The starting design is a 78-residue minibinder that lays its first helix and second strand against a bacterial protein containing a peptidase S24/S26A/S26B/S26C domain. Both the complexes and the binding outcomes described here come from computation, not measurement.

Target: MGATSERSYAFRMDFLLRKGNPNAMVLMRVAGDSMQPEIMDNDVVLIDQSKKDIIPGKIFAVGFEEAIYLKRIDMIPGKVILKSVNEERYPPISLDAQGDMAEQFRVIGKVIWSGREYR

Starting design: MKKKIKWKARAGEKVSPDIEIAIDMALAMLDMSDDPEIKTFEARDDDGNVAFFTVSGRKLVMELADGELVLELERLEQ

The two are predicted to dock like this:
């Protein structure tokens, strides 16, 4: 990749490797208000699908009930707790980490950036 | 596919790896946006760091949350 008089700024391989695996990264436009005020409807999130190890306090994209959601994840013995930032409207969901519920819940990846447009 | 808009940083500006991710995110958002009237972007990383990007004519200006000007990008294509 040579430097020139013009430069295209897109997801650069060497830069993205320091934050995660760029081959596993995806942009997603957010729909809904479950993570407000931290992440708002119509925000864009960058998800690193290579990062699936749960880190308390971080936001993940999760597959649940045939849909993709943004959640914070807590782990306690035998249970997975899916949490929204907007807890008044979206109370925490407690799932059994084993058995059939584990087949319905998947960590898709970690949200490593979010972006917001202002009009 | 679609032609990408190219941007140039001012010569001599220092760009850290975290700032480069924020720039890539802002440019990707510009490329994805359906709204030609967008003026300002906010980008946040997973540690809570925040950067602001402002579009003014042919310039994209990046400022940190404390107001420190970090970077100006200039549009190369017209």
């Amino acid at each position: 990749m040579g430097a020139t008089s013009e430069r295209s700024y897109a997801f650069r391989m060497d830069f993205l490797l320091r934050k995660g695996n760029p081959n596993a990264m995806v942009l997603m436009r957010v729909a809904g208000d479950s993570m407000q005020p931290e992440i708002m409807d119509n925000d864009v999130v960058l998800i690193d699908q290579s990062k699936k190890d749960i880190i308390p306090g971080k936001i993940f994209a999760v597959g649940f009930e045939e849909a993709i959601y943004l959640k914070r994840i807590d782990m306690i013995p035998g249970k997975v707790i899916l949490k929204s930032v907007n807890e008044e409207r979206y109370p925490p969901i407690s799932l059994d980490a084993q058995g059939d519920m584990a087949e319905q819940f998947r960590v898709i990846g970690k949200v490593i950036w979010s972006g917001r447009e202002y009009r | 596919m679609k032609k990408k808009i190219k941007w140039k940083a001012r010569a001599g500006e220092k760009v850290s790896p975290d700032i480069e991710i924020a720039i890539d995110m802002a440019l990707a958002m510009l490329d994805m946006s359906d709204d030609p009237e967008i003026k300002t972007f906010e980008a946040r990383d997973d540690d809570g760091n925040v950067a602001f990007f402002t579009v003014s004519g042919r310039k994209l200006v990046m400022e940190l949350a404390d107001g420190e000007l970090v970077l100006e990008l200039e549009r190369l294509e017209q």

The binder's Thr40, Glu42, Arg44 and Asp46 form backbone hydrogen bonds along the target strand running from Ile112 to Tyr118. Its helix sets Met25, Met29 and Met32 on a largely hydrophobic patch around the target's Leu27, Val44 and Trp113. Mutations are always in the binder, and each mutant is compared with the reference, the best design so far.

The first mutant combines Lys6 to Arg, Asp35 to Leu and Asp46 to Val. Lys6 has no lasting contact, while Asp35 forms a salt bridge with target Arg119, and Asp46 with target Lys19 and Lys110. It comes out behind in the prediction, with no reliable placement. Replacing both acids with hydrophobic groups probably leaves those positive charges without partners.

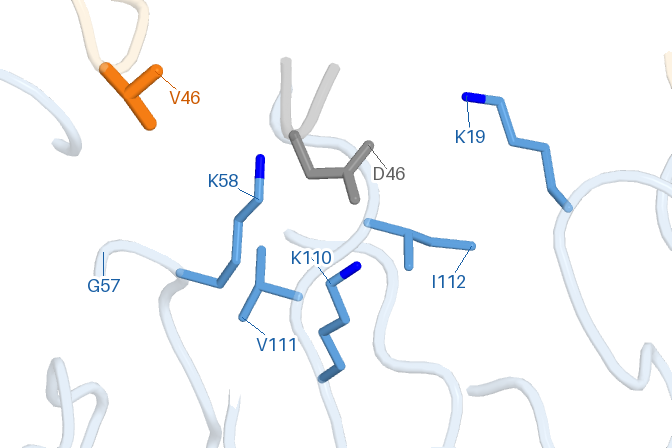
Asp46 to Val near target Lys19, Lys58 and Lys110, with the old side chain gray, the new one orange and target residues blue. The close-ups each come from a single predicted structure, whose polar contacts are dashed; the text follows the consensus of the predictions, so the two can differ.

Next come Ser16 to Ile, Asp18 to Trp and Leu76 to Ile. Only Asp18 reaches the target, grazing Lys19 and Trp113. The set is predicted to impair binding, and the docking is uncertain. A bulky ring may fit poorly at this rim.

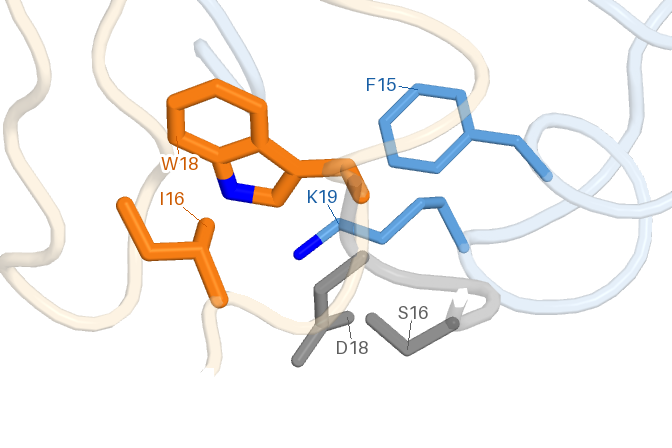
Asp18 to Trp and Ser16 to Ile, with target Phe15 and Lys19.

Ala22 to Phe, Leu27 to Trp and Asp45 to Tyr introduce aromatic rings. Ala22 and Asp45 rest on target Trp113, and the binder's Leu27 on target Tyr9. The mutant ranks worse and cannot be placed with confidence, perhaps because the rings crowd Trp113.

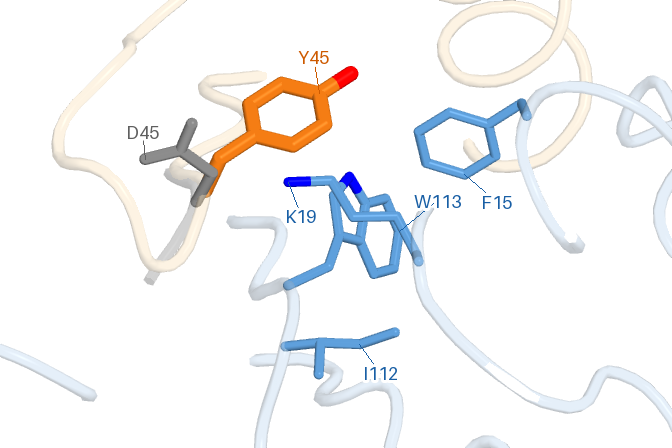
Asp45 to Tyr beside target Ile112 and Trp113.

Ala22 to Val, Met29 to Asp and Asp46 to Leu alter the contact with target Trp113, the packing against target Val44 and Gly115 to Glu117, and the lysine salt bridges, respectively. The combination is computed to be unfavorable and yields no dependable complex. Likely costs are an acid on the hydrophobic patch and, again, the missing charge at position 46.

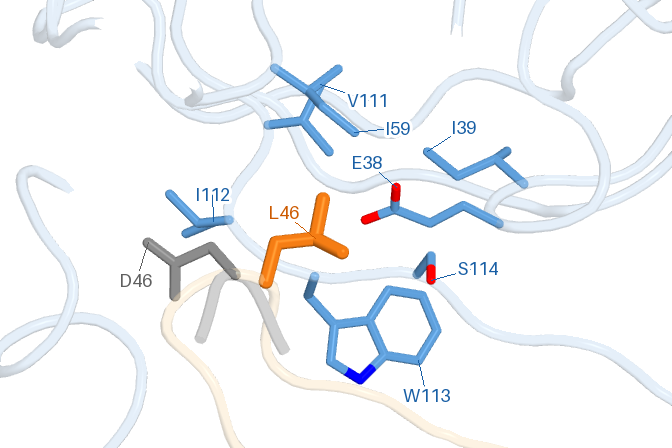
Asp46 to Leu near target Val111, Ile112 and Trp113.

Lys4 to Arg changes a loop residue that has no stable hold on the target. It is predicted to improve binding greatly and becomes the reference. Arg4 makes no lasting contact either, but the binder resettles: its Met25 trades target Leu27 and Ser114 for Phe15, and its Met29 trades target Val44 for Trp113. The contacts do not explain the gain.

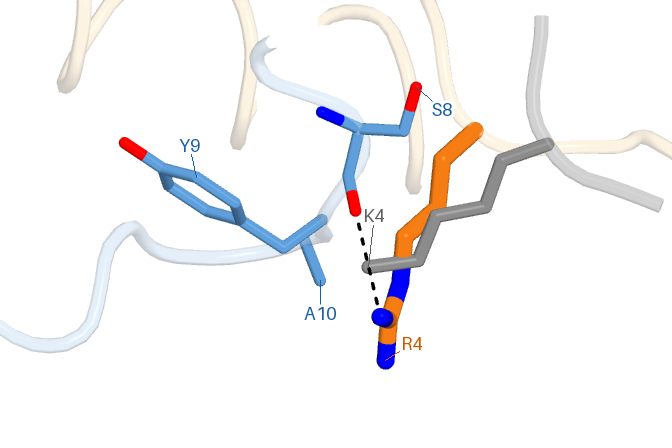
Lys4 to Arg, with target Ser8, Tyr9 and Ala10.

Met25 to Val is tried with Asp35 to Glu and Phe52 to Tyr. Met25 lies against target Phe15 and Trp113, Asp35 pairs with target Arg119, and Phe52 touches target Tyr118. This mutant falls far behind in the prediction, without a trustworthy placement. Shortening residue 25 is a possible cause, though it is not isolated here.

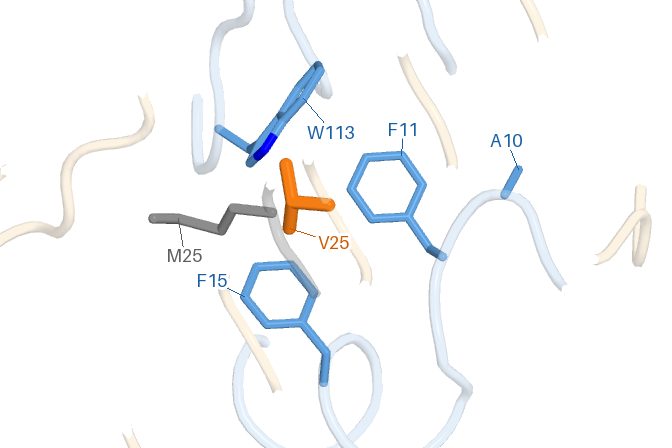
Met25 to Val near target Phe15 and Trp113.

Met25 to Val alone probes the same contacts with target Phe15 and Trp113. It is predicted to be very damaging. Valine keeps only Trp113, and as the binder moves, its Met29 loses that ring. A short, branched side chain, also a poorer helix former, seems unable to fill this site.

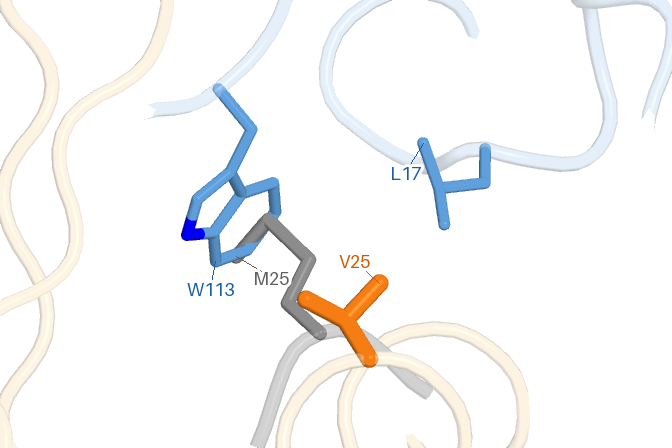
Met25 to Val, with target Leu17 and Trp113.

Glu20 to Asp, Glu42 to Met and Arg44 to Val follow. Glu20 pairs with target Arg7, and Arg44 bonds to the backbone of target Ser114. Besides its own backbone pairing, Glu42 makes a salt bridge with target Arg116 and a hydrogen bond to Tyr118. The mutant ranks far worse, and its position is unresolved. Methionine cannot replace those polar side-chain bonds, which may account for part of the drop.

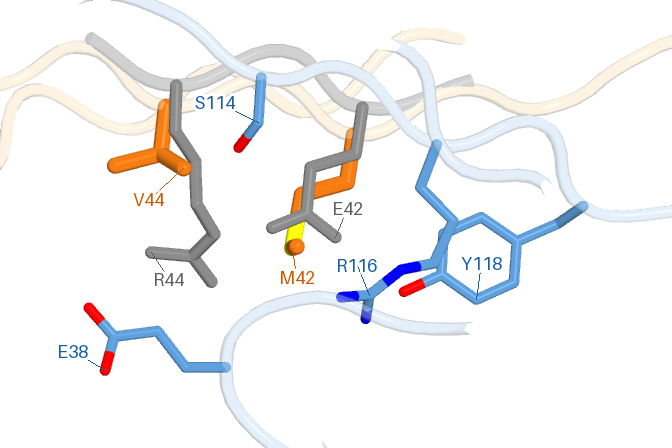
Glu42 to Met and Arg44 to Val opposite target Ser114, Arg116 and Tyr118.

Another mutant carries Trp7 to Arg, Met25 to Phe and Ile38 to Gly. Trp7 leans on target Arg7, Met25 on target Phe15 and Trp113, and Ile38 on target Glu117 and Arg119. It comes out ahead in the prediction and is the new reference. Positions 7 and 38 lose their contacts, while Phe25, in an adjusted pose, meets target Leu27, Val44, Leu46 and Trp113 to Gly115. The ring plausibly fills this hollow better, although the mutations share the result.

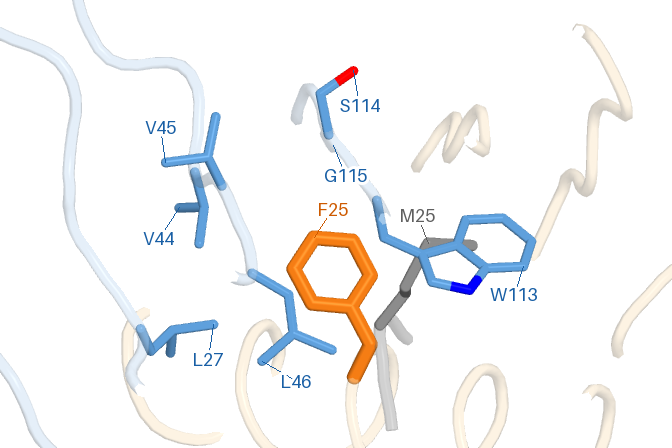
Met25 to Phe among target Leu27, Val44, Leu46 and Trp113.

Of Lys3 to Ile, Ile23 to Val and Asp31 to Glu, only the last affects a contact, a salt bridge with target Arg18. The trio is computed to be unfavorable. The binder moves and Glu31 makes no such bridge, suggesting that length matters here as well as charge.

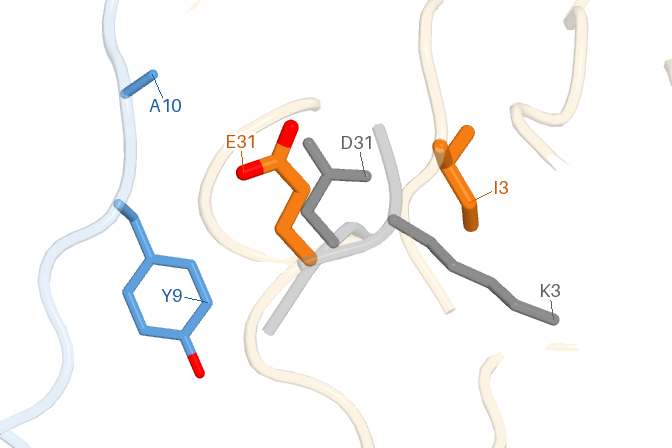
Asp31 to Glu and Lys3 to Ile, with target Tyr9 and Ala10.

Phe25 to Met restores the original residue where the ring sits among target Leu27, Val44, Leu46 and Trp113. The reversion ranks worse. Methionine returns to target Phe15 and Trp113, and the binder's Ala22 and Asp45 come away from Trp113. This single change supports crediting Phe25 with at least part of the earlier gain, probably through fuller packing.

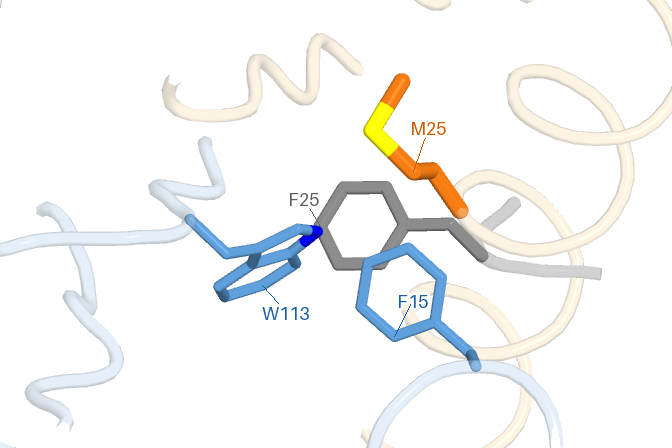
Phe25 to Met beside target Phe15 and Trp113.

Ala28 to Met, Lys39 to His and Ala51 to Asn come together. Ala28 touches target Leu27, Lys39 pairs with target Glu117 and lies along Arg119, and Ala51 has no partner. They are predicted to impair binding. His39 offers Glu117 a hydrogen bond in place of the salt bridge, Met28 reaches target Phe11 and Trp113, and Phe25 loses target Leu27 and Val44. The larger residue 28 may be levering the helix off the patch.

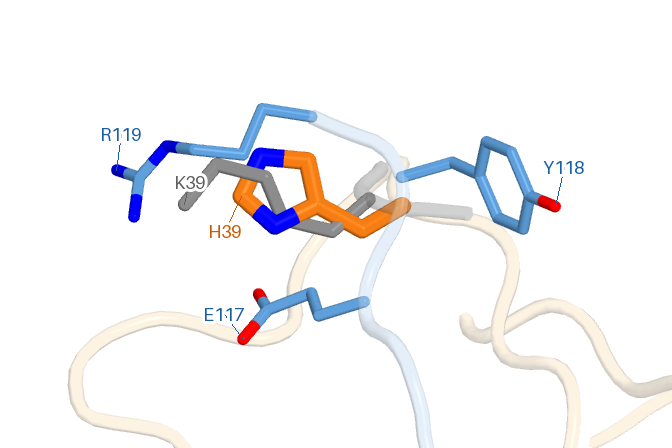
Lys39 to His with target Glu117, Tyr118 and Arg119.

Ala22 to Val, Ala28 to Ile and Ala43 to His enlarge small residues, with Ala22 and Ala43 facing target Trp113 and Ala28 facing target Leu27. The mutant comes out far behind in the prediction. His43 keeps Trp113, but Val22 loses it, Ile28 only brushes Leu27, and Phe25 parts from target Leu27, Val44 and Gly115. Added bulk probably keeps the helix from seating closely.

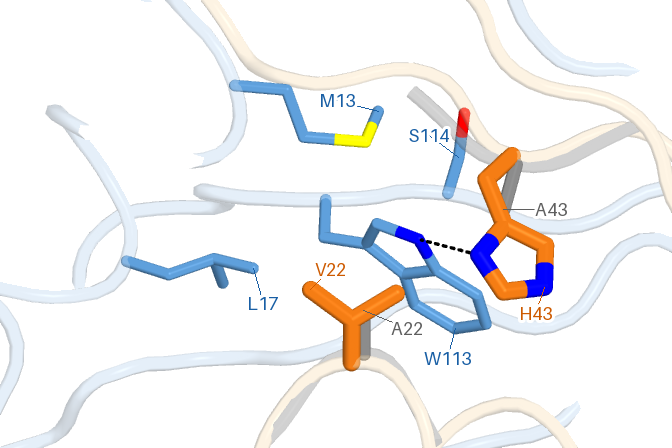
Ala43 to His and Ala22 to Val near target Trp113 and Ser114.

Lys2 to Ser accompanies Ala43 to Leu and Asp45 to Ser. Lys2 has no lasting contact, and the other two lie against target Trp113. The set is predicted to be advantageous and is carried forward as the reference. Leu43 and Ser45 both keep that contact. Leucine may cover the ring better, and serine avoids a charge beside it, but neither effect is isolated.

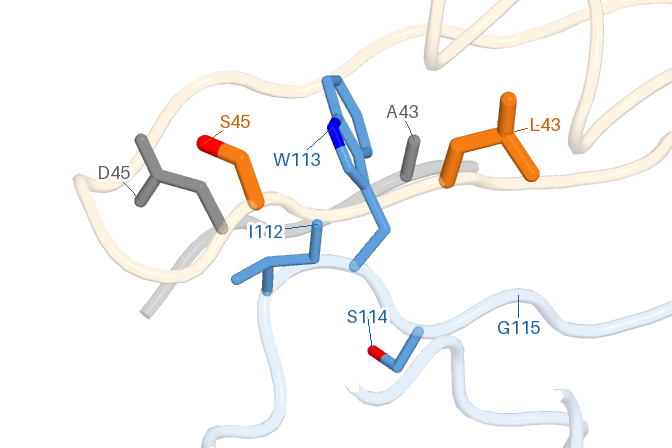
Ala43 to Leu and Asp45 to Ser along target Ile112 to Gly115.

Ser45 to Asn changes one of these neighbors of target Trp113. It is predicted to be tolerated, ranking about level, so serine stays. Asn45 still touches the ring, and the binder's Asp47 gains a salt bridge with target Lys58. Either small, neutral polar residue appears to fit.

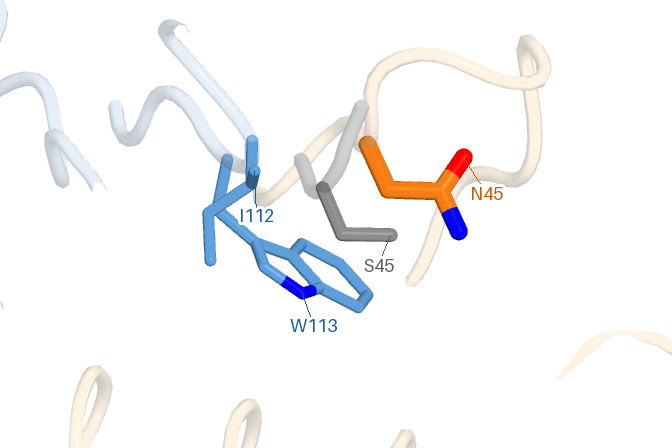
Ser45 to Asn beside target Ile112 and Trp113.

Met1 to Trp, Asp24 to Leu and Met32 to Trp add hydrophobic bulk. Met1 has no partner, Asp24 skims target Phe15, and Met32 rests on target Val44. The result is computed to be unfavorable. Leu24 finds target Leu16, and Trp32 adds target Leu27 and Arg29 as the binder repositions. These added contacts do not explain the decline.

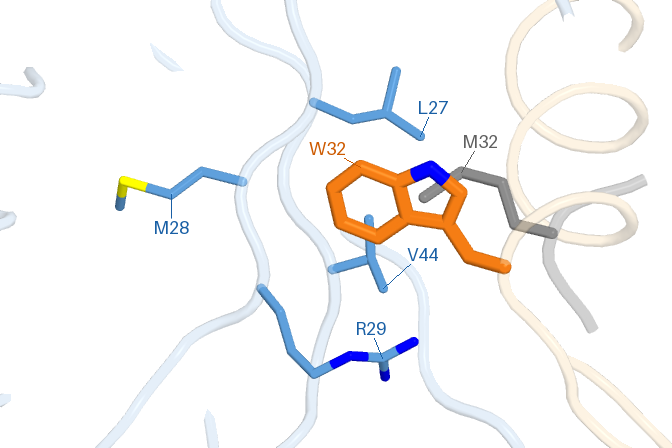
Met32 to Trp near target Leu27, Arg29 and Val44.

Ile5 to Val is combined with Glu42 to Asp and Leu43 to Pro. Ile5 makes no lasting contact, Glu42 bonds to the backbone of target Arg116 and to Tyr118, and Leu43 covers target Trp113. The mutant ranks far worse, with no credible docking. Proline probably distorts the pairing strand, and aspartate may fall short of Tyr118.

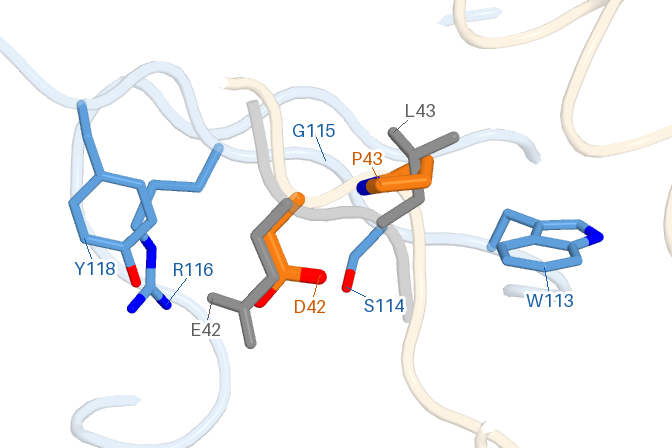
Glu42 to Asp and Leu43 to Pro opposite target Trp113, Arg116 and Tyr118.

Lys3 to Tyr, Leu30 to Ile and Val61 to Thr involve residues with no persistent target contact. They are predicted to be neutral, and the reference stands. The replacements also stay off the target, which likely explains the indifference.

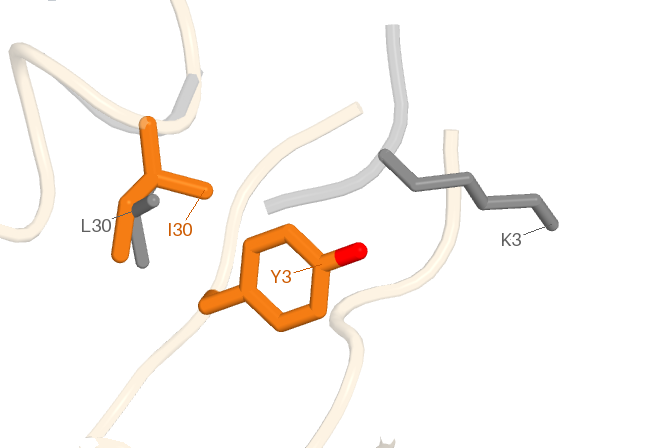
Lys3 to Tyr and Leu30 to Ile, with no target residue close enough to draw.

Asp18 to Ser alters a helix residue that just grazes target Trp113. It ranks about the same and is not kept. The binder moves, but serine is equally marginal to the interface, so the charge here seems dispensable.

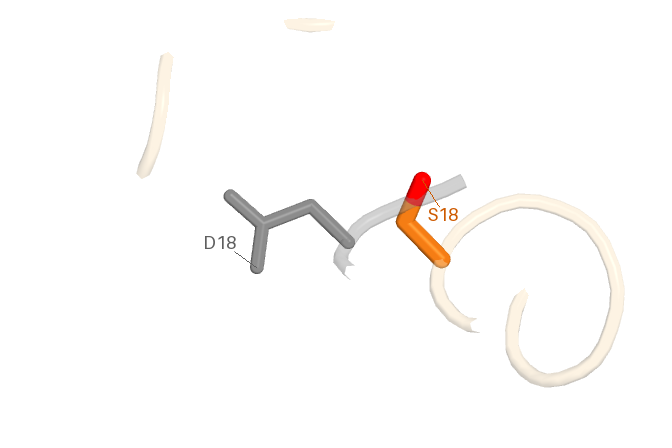
Asp18 to Ser, with no target residue close enough to draw.

The best design overall carries Lys2 to Ser, Lys4 to Arg, Trp7 to Arg, Met25 to Phe, Ile38 to Gly, Ala43 to Leu and Asp45 to Ser. It comes out far ahead of the start in the prediction, with a confidently modeled interface.

Final design: MSKRIKRKARAGEKVSPDIEIAIDFALAMLDMSDDPEGKTFELRSDDGNVAFFTVSGRKLVMELADGELVLELERLEQ

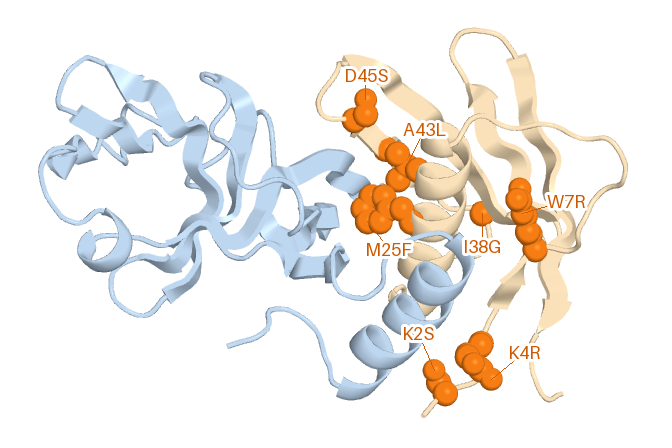
The final complex, with the target pale blue, the binder pale orange and side chains that differ from the start as orange spheres.

Against this target, the predictions favor an unbroken binder strand whose positions 40, 42, 44 and 46 pair with the target's backbone, beside a helix that fills the hydrophobic patch. Binder position 25 is the clearest case: phenylalanine ranks above methionine, and methionine far above valine. Arg4 is also favored, for reasons the contacts leave open.

The remaining preferences rest mostly on combined mutations. The best binder keeps Met29 and Met32 over target Val44, and surrounds target Trp113 with a small Ala22, a hydrophobic Leu43 and a neutral polar residue at 45. Its Lys39 meets target Glu117, its Glu42 reaches target Tyr118, and its Asp46 pairs with target Lys110. The predictions argue against enlarging binder positions 22 and 28, placing an acid at 29, swapping the acids at 42 and 46 for hydrophobic residues, or putting proline in the pairing strand.